Reworking a three-sided acidic minibinder against a MerR-type HTH domain

The target is an HTH merR-type domain-containing protein from Bacilli; proteins of this family are typically DNA-binding transcription regulators. Its sequence is: MLYSIGQVAEKLNISTYTLRYYDKEGLLPFVDRDESGRRVFKDADFNYLETISCMKEAGLPVKHIAKFIELCLAGDKTLEERYDFLAEQEADLEDQMAALQHTLDFLRWKKWYYKHALAAGTEDANYIPGTTETRPELKEEFNGLIDHGFDSKEIGLIDK

The binder is a 92-residue helical minibinder, and the starting sequence was: SYRRRVAELLAKFFDALDDFAANAEDGSVEAFKELIESLDELDEFVFDDDDSDDDFSFAARQAFLELDDNVLDLLARFPGFSDDFADAAFQR

This is the structural model for those sequences.
């Protein structure tokens, strides 16, 4: 079955602008042009279009997506290269998730810290006396609650 | 007629482009969407086999293809336009 750009956009629930953008960036080398020069999409193209959408959503740079599509079109000789590419993107995404989790953990610890400062009316209550270093028992309490199953987001909340 | 409808769709496209240009700094999502919609209406009309006129329809199709090939470059010339703007306009 053959499709116009408008029909593809409707079927994928995306804009024709997005499809034109993909085409301009070199992501759609598999799309044909008819005798008049109009884009003609085929049933087989949807496998590539869905892959492009998923990779874009995962945050892969357009240049990387374009390379992957080129590898696919080159046939079976690039199967190992395609697998290696996906494994690399998986590892990168896992690293990004870990970094975001670490940042989120830090922010939740700081909310707990300032919850105690607000209750005391001063940040000094959180310090080792005579210093600006945080009392170790404050963080030990925070970690202890999390270790016993409390939600790190919830224990740092204050009444507003 | 075919000729009249082509003229109407081209005018709609260029009117939408003018409206977008007038509001590009404000990030007018509606003007941008209307521009893309008018381009899509032109696409569907000029390639309708039932209404073709040999010489004029060829010229109309070529005009569409020229606009289609250049619309992203035209949009990029406006200071308020960016890929982030366009992505946000059509995000779900």
């Amino acid at each position: 079955m053959l499709y116009s750009i408008g029909q593809v956009a409707e079927k994928l629930n995306i804009s024709t602008y997005t499809l034109r953008y993909y085409d301009k960036e070199g992501l759609l080398p598999f799309v044909d042009r008819d005798e008049s020069g109009r884009r003609v999409f085929k049933d087989a193209d949807f496998n590539y279009l869905e892959t492009i959408s998923c990779m874009k959503e995962a945050g892969l740079p357009v240049k990387h997506i374009a390379k992957f599509i080129e590898l696919c079109l080159a046939g079976d000789k690039t199967l190992e290269e395609r697998y290696d590419f996906l494994a690399e993107q998986e590892a990168d995404l896992e690293d990004q998730m870990a970094a975001l989790q670490h940042t989120l953990d830090f922010l939740r610890w700081k909310k707990w810290y300032y919850k105690h400062a607000l209750a005391a009316g001063t940040e000094d209550a959180n310090y080792i006396p005579g210093t600006t270093e945080t009392r170790p028992e404050l963080k030990e309490e925070f970690n202890g609650l999390i270790d016993h199953g409390f939600d790190s987001k919830e224990i740092g909340l204050i009444d507003k | 007629s075919y000729r009249r409808r082509v003229a109407e769709l081209l005018a709609k496209f260029f009117d939408a482009l003018d409206d977008f240009a007038a509001n590009a700094e404000d990030g007018s999502v509606e003007a941008f969407k209307e521009l893309i919609e008018s381009l899509d209406e032109l696409d569907e009309f000029v390639f309708d086999d039932d209404d073709s006129d040999d010489d004029f329809s060829f010229a109309a199709r070529q005009a569409f293809l020229e606009l289609d090939d250049n619309v992203l470059d035209l949009l990029a010339r406006f200071p308020g336009f960016s890929d982030d703007f366009a992505d946000a306009a059509f995000q779900r």

In the starting model, three binder helices faced the target. On helix 2, Phe32 and Ile36 packed against target Tyr17, Leu39 lay on Arg20, Asp40 hydrogen-bonded to Thr16 and paired with Arg20, Asp43 paired with Arg38, and Phe47 covered Arg38. On helix 3, Leu65 met Gly37, Asp68 bridged Arg20 and Arg39, Leu72 covered Tyr17, Arg20 and Lys24, and Asp73 paired with Lys24. Near the C-terminus, Phe81 and Ala86 touched Tyr17, Asp83 touched Tyr21, Phe90 reached Ser15, and Arg92 lay on Asn13. The pattern is greasy side chains on tyrosines and acids on a basic surface. Poses and verdicts alike are computed: a model's judgement of each predicted interface, not a laboratory assay, decides how a candidate fared.

1. The first candidate carried F32M/L39Q, two substitutions on helix 2. Its predicted affinity was severely compromised, and the starting design was kept. Phe32 had packed on Tyr17 and Leu39 on Arg20; the model gave no reliable placement for their replacements. Glutamine is polar where leucine was greasy, which may have hurt, but the two changes cannot be separated.

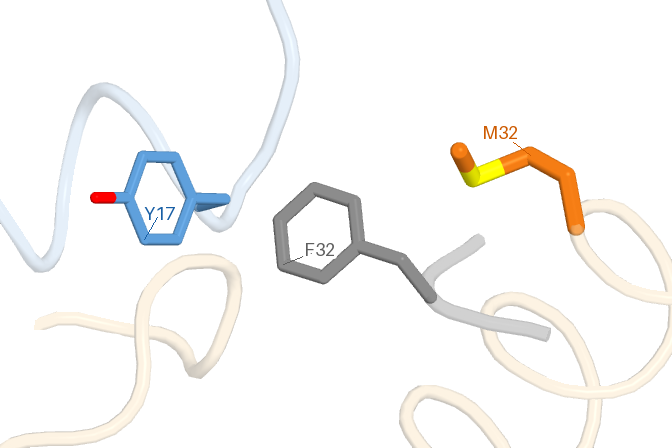
Close-up of F32M laid onto the earlier design's pose, with the old side chain gray, the new one orange and target Tyr17 blue. Throughout, dashed lines are the polar contacts of just the one model drawn; a bond that most other predictions lack is treated as absent in the text.

2. The next candidate combined D43E/F47Q on helix 2, L72F on helix 3 and D87W on helix 4. In their presence, predicted binding to the target appeared diminished, and none was carried forward. Glu43 paired with Arg20 and Arg39, and Phe72 gained Tyr21, yet Gln47 only grazed Ser36 and Arg38, and Leu65 lost Gly37. Trp87, like Asp87, made no steady contact. The weaker cover at position 47 is a plausible cause, not a proven one.

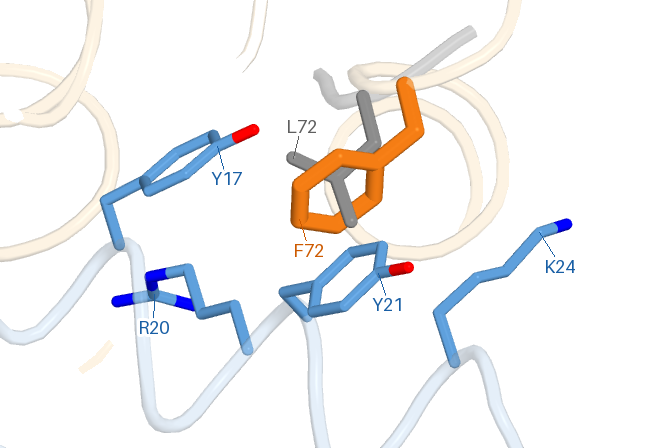
Close-up of L72F with target Tyr17, Arg20, Tyr21 and Lys24.

3. F47G/L65K removed one large hydrophobic side chain and replaced another with a charged one. The predicted interface was likely worse than that of the best design so far, which stayed in place. Gly47 and Lys65 made only marginal contact, while Asp43 shifted its salt bridge from Arg38 to Arg20. Glycine has no side chain to cover Arg38, and a lysine near Arg33 and Arg38 adds like charge; either could have contributed.

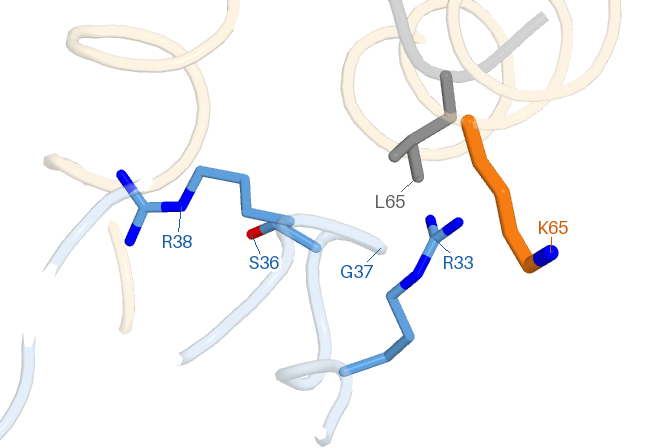
Close-up of L65K with target Arg33, Ser36, Gly37 and Arg38.

4. D26N/D43E/L65Y/A89L spread four substitutions over three helices. After them, the binder was predicted to bind far more loosely, so the starting design remained the reference. Asp43 had paired with Arg38 and Leu65 had packed on Gly37, whereas Asp26 and Ala89 had no steady target contact. With no dependable pose for the new side chains, the contacts cannot say which change did the harm.

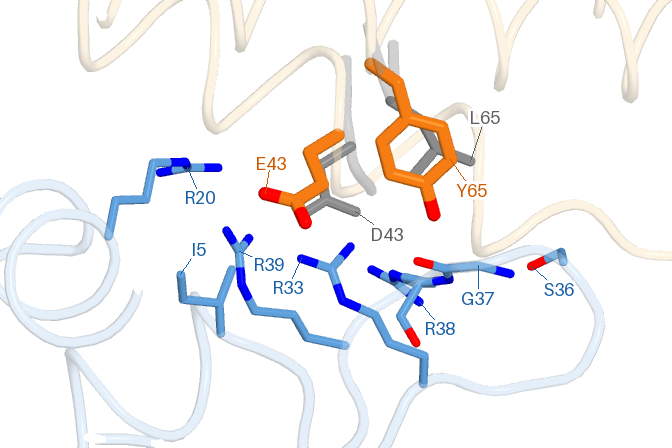
Close-up of L65Y and D43E laid onto the earlier design's pose, with target Ile5, Arg20, Arg33, Ser36, Gly37, Arg38 and Arg39.

5. L39M/E44D made two conservative changes on helix 2. With both introduced, the predicted complex was essentially no different, and they were not adopted. Met39 still packed on Arg20, as expected of another flexible hydrophobic side chain. Asp44 formed a salt bridge with Arg38, which Glu44 had hardly touched, and Asp43 gained one with Arg20. The added pairings brought no clear predicted benefit.

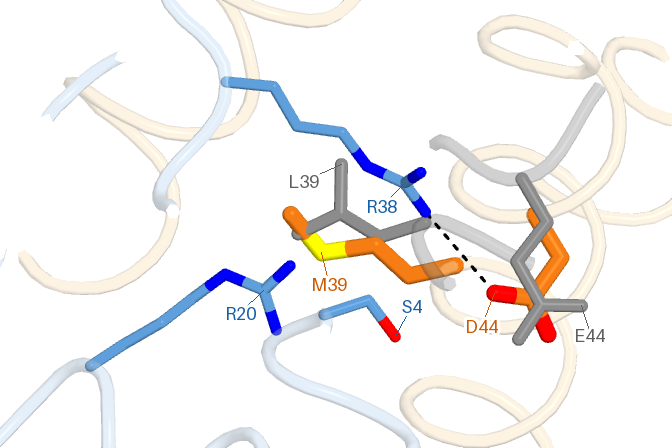
Close-up of E44D and L39M with target Ser4, Arg20 and Arg38.

6. L39I/L65F exchanged hydrophobic residues for hydrophobic residues. Predicted affinity was severely compromised, and the starting design was retained. Leu39 had lain on Arg20 and Leu65 on Gly37, but neither new side chain could be placed with confidence. Polarity hardly changed, so shape or size is the likelier issue; the bulkier phenylalanine may have fitted poorly beside Gly37.

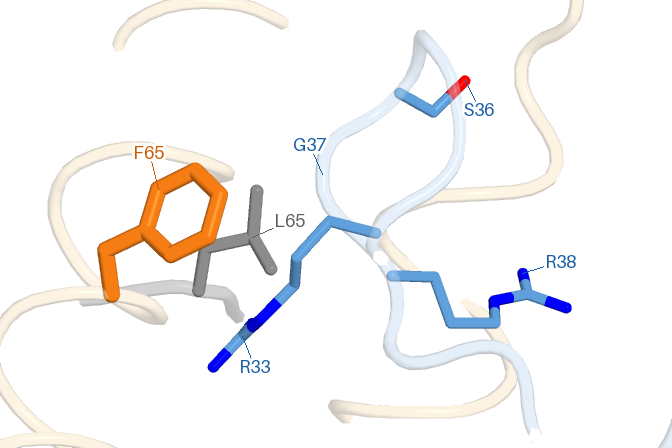
Close-up of L65F with target Arg33, Ser36, Gly37 and Arg38.

7. D43E/L72N paired a longer acid on helix 2 with a polar residue on helix 3. In their presence, predicted binding appeared greatly diminished, and neither was kept. Leu72 had covered Tyr17, Arg20 and the chain of Lys24, while Asp43 had paired with Arg38. The new contacts were too uncertain to read. Asparagine offers less hydrophobic surface against Tyr17, a reasonable suspicion that this pair does not isolate.

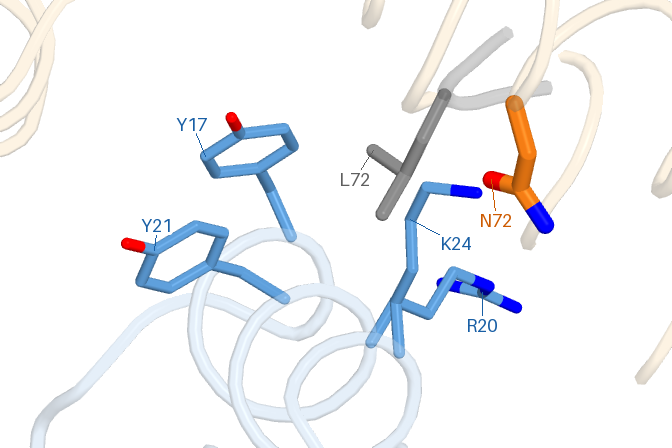
Close-up of L72N laid onto the earlier design's pose, with target Tyr17, Arg20, Tyr21 and Lys24.

8. L39I/F47L/L75M/F90N altered four hydrophobic positions across three helices. The predicted interface was likely much worse than that of the best design so far, and all four were dropped. Leu39, Phe47 and Phe90 had packed on Arg20, Arg38 and Ser15 respectively; Leu75 had no steady contact. No trustworthy pose emerged to compare. Losing two aromatic rings may have mattered, but blame cannot be divided.

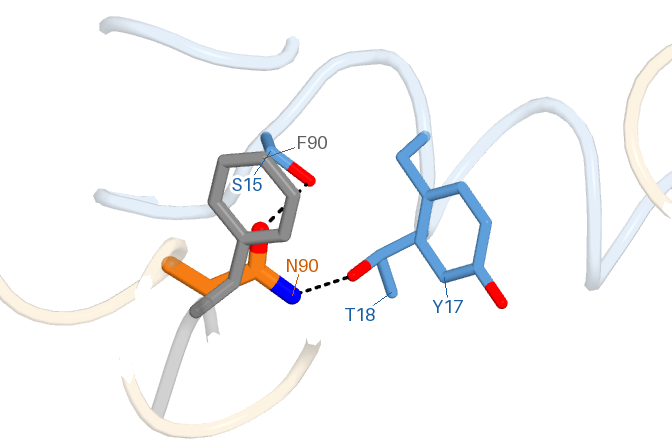
Close-up of F90N with target Ser15, Tyr17 and Thr18.

9. D43E/R92N changed an acid on helix 2 and the C-terminal residue. After these substitutions, the binder was predicted to bind tighter, and both were carried forward. Asp43 had paired only with Arg38; Glu43 paired with Arg20 and Arg38 and also packed on Arg38. Asn92 gave up the contact Arg92 had made with Asn13. The longer acid's reach to two arginines probably helped, although the share owed to R92N is unknown.

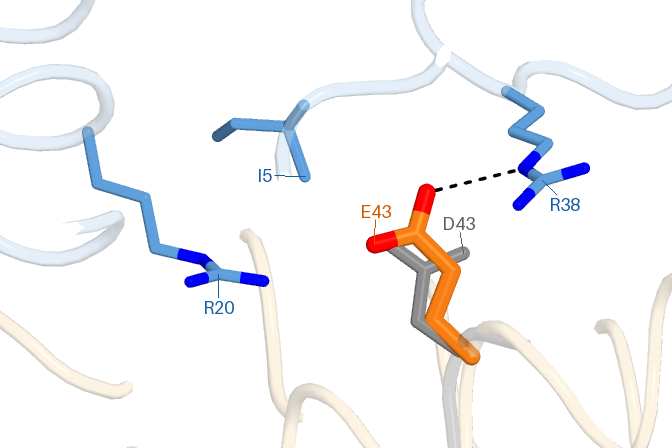
Close-up of D43E with target Ile5, Arg20 and Arg38.

10. D68E, on helix 3, was tested alone on that background. With it introduced, the predicted complex was tighter, and Glu68 joined the best design so far. Asp68 had already bridged Arg20 and Arg39; Glu68 kept both salt bridges and also packed on Arg20. The extra length, with the charge unchanged, likely explains the gain. Nearby, Phe47 reached Gly37 and Arg61 reached Ser36, while Glu43 exchanged Arg38 for Arg39 and Leu65 lost Gly37.

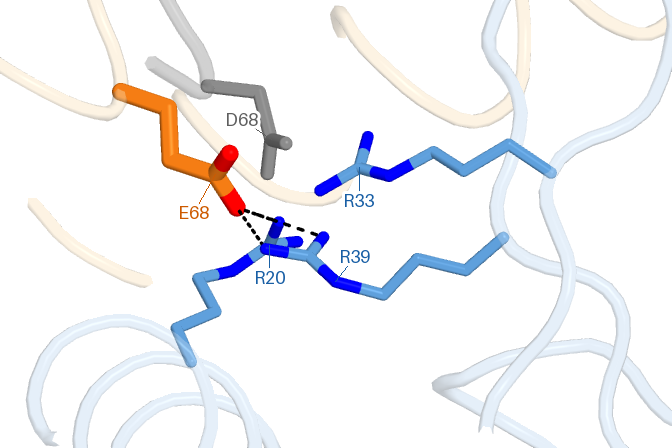
Close-up of D68E with target Arg20, Arg33 and Arg39.

11. L17A/S38T/L75V/Q91R touched all of the binder's helices. Predicted affinity improved, and all four were carried forward. Ala17 and Thr38, like their predecessors, made no steady target contact, and Val75 packed on Tyr17 as Leu75 had. Arg91 lost the hydrogen bond from Gln91's side chain to the backbone of Asn13. Leu72 gained Tyr21, but Glu43 lost Arg39. These mixed contacts do not clearly explain the improvement.

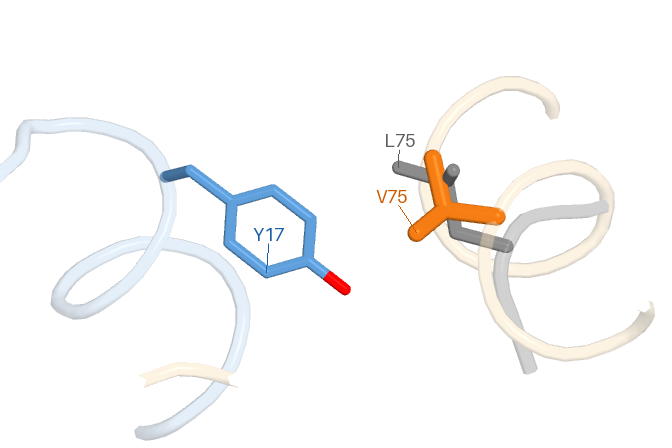
Close-up of L75V with target Tyr17.

12. E43L/L72F/D83T/A86S was built on the updated design. In their presence, predicted binding appeared greatly diminished, and none was retained. Leu43 lost the salt bridge with Arg20, and Thr83 lost the one with Lys56. Phe72 kept all of Leu72's contacts, and Ser86 still packed on Tyr17 while adding a hydrogen bond to Ser15. Removing two negative charges from a basic surface is the likeliest problem, though the set was tested together.

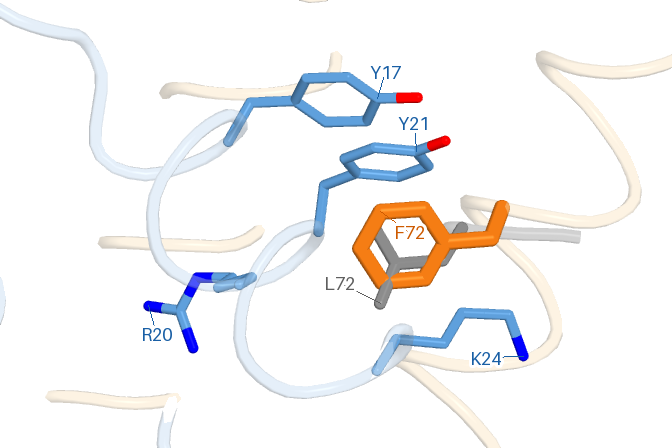
Close-up of L72F with target Tyr17, Arg20, Tyr21 and Lys24.

13. D40Y/D69W replaced two acids with large aromatics. The predicted interface was likely much worse than that of the best design so far, which was left unchanged. Asp40 had hydrogen-bonded to Thr16 and paired with Arg20; Tyr40 packed instead on Ile5 and Gly6. Trp69 stayed against Lys24 but lost Asp69's salt bridge. Both changes gave up charge pairing, which probably outweighed the new packing.

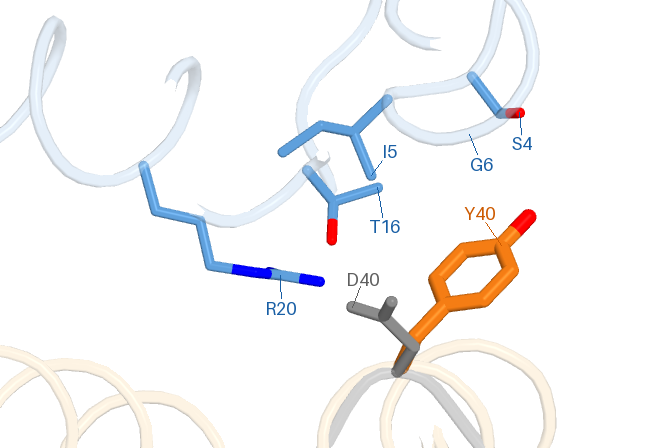
Close-up of D40Y with target Ser4, Ile5, Gly6, Thr16 and Arg20.

14. D40Y/F64N/D73A/D87E put the same tyrosine in different company. After these substitutions, the binder was predicted to bind far more loosely, and all were discarded. At stake were Asp40's contacts with Thr16 and Arg20, Asp73's salt bridge with Lys24, and Asp87's hydrogen bonds to Ser15 and Thr18. Phe64 had only brushed Arg20. The model did not settle on a pose, but losing acids at 40 and 73 would be expected to hurt.

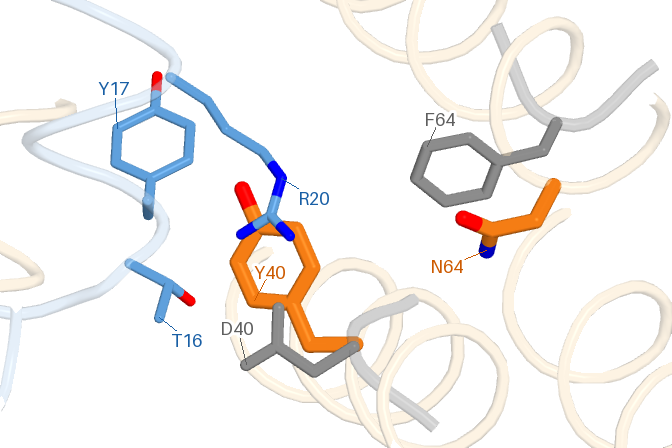
Close-up of D40Y and F64N with target Thr16, Tyr17 and Arg20.

15. E44D was tried by itself on helix 2. With it introduced, the predicted complex was essentially no different, and glutamate was kept. Asp44 formed a salt bridge with Arg38, which Glu44 had hardly touched. One more pairing here seems to add little, perhaps because it lies at the edge of an already acidic surface.

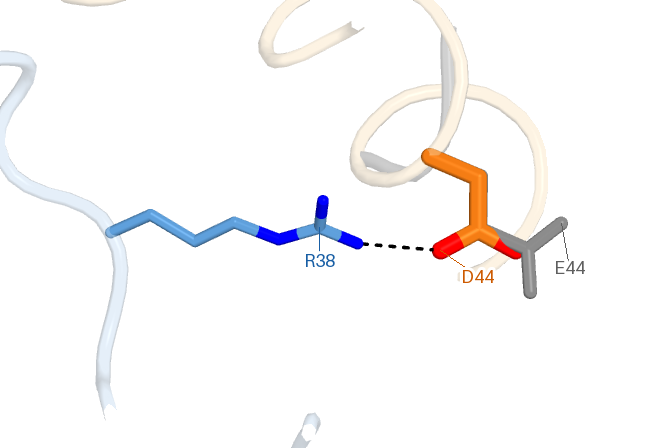
Close-up of E44D with target Arg38.

16. E44A/F47R removed an acid and introduced a base on the same helix. Predicted affinity was severely compromised, and neither was kept. Ala44 made no steady contact. Arg47 still packed on Ser36, Gly37 and Arg38, and its side chain hydrogen-bonded to the backbone of Ser36, but it also sat near Arg33. Repulsion between like charges is the likely reason, with a possible contribution from E44A.

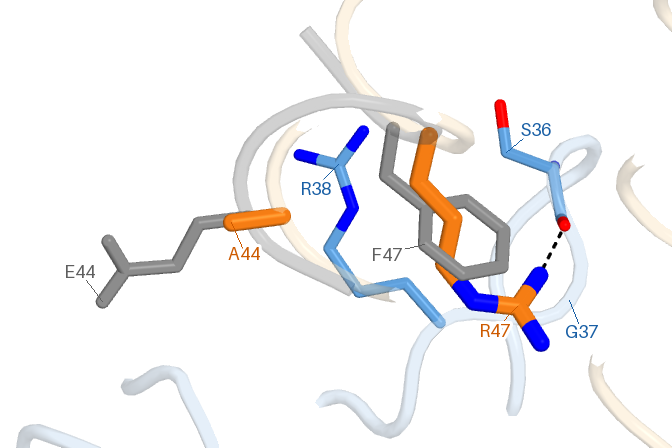
Close-up of F47R and E44A with target Ser36, Gly37 and Arg38.

17. S52L changed a loop residue. In its presence, predicted binding appeared essentially unaffected, and serine was kept. Neither Ser52 nor Leu52 made steady contact with the target, which fits the lack of effect.

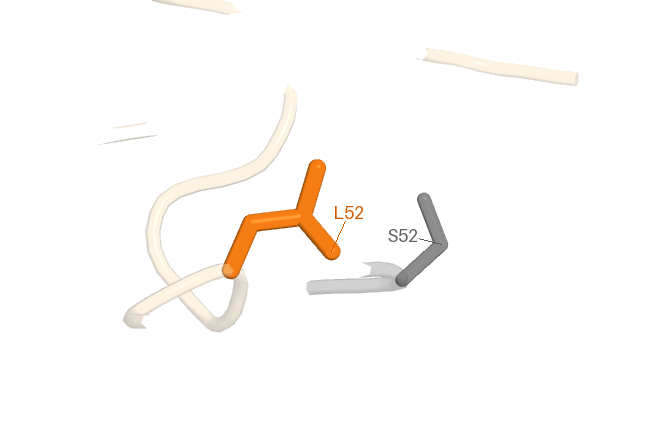
Close-up of S52L, with the old binder laid onto the new pose and no target residue close enough to be drawn.

The overall best design was therefore the one reached with L17A/S38T/L75V/Q91R, which also carried D43E, R92N and D68E. It was predicted to be far better than the start. Its sequence is: SYRRRVAELLAKFFDAADDFAANAEDGSVEAFKELIETLDELEEFVFDDDDSDDDFSFAARQAFLELEDNVLDLVARFPGFSDDFADAAFRN

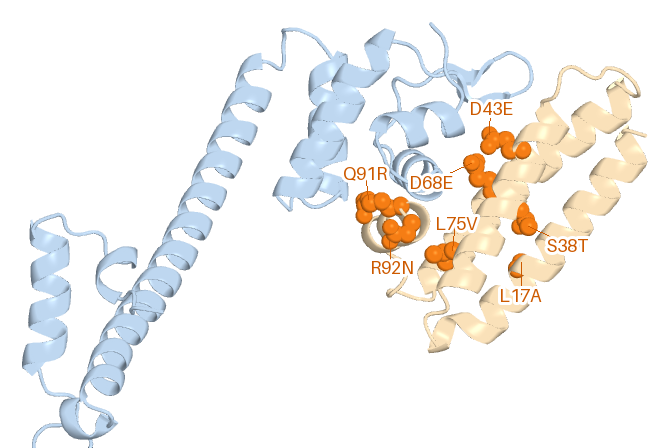
The whole final complex, with the target pale blue, the binder pale orange and the side chains that differ from the start shown as orange spheres.

What the predictions favor for this target is an acidic surface built around a hydrophobic core. The core sits on Tyr17 and its neighbors: Phe32, Ile36, Leu72, Val75 and Ala86 of the binder pack there, with Leu39 on Arg20 and Phe90 on Ser15. Methionine at 39 looked tolerable; glutamine and isoleucine appeared only in candidates that fared much worse. At 72, phenylalanine preserved the contacts but never appeared in an improved candidate, so leucine remains the safer choice.

Around that core, acids should meet the target's bases: Asp40 and Glu43 at Arg20, Glu68 at Arg20 and Arg39, Asp69 and Asp73 at Lys24, and Asp83 at Lys56. Asp87 instead hydrogen-bonds to Ser15 and Thr18. The clearest lesson is glutamate at 68, which was predicted to help on its own. Glutamate at 43 is promising but less certain, since it appeared in both better and worse combinations.

Position 47 favors phenylalanine over Ser36, Gly37 and Arg38; glutamine, glycine, leucine and arginine all came in candidates predicted to be worse, though never alone. Things to avoid are positive charge near Arg33 and Arg38, the loss of acids facing Arg20 or Lys24, and, more tentatively, replacing Leu65 with lysine, phenylalanine or tyrosine. Finally, a new salt bridge is no guarantee of a gain: aspartate at 44 added one to Arg38 and changed little.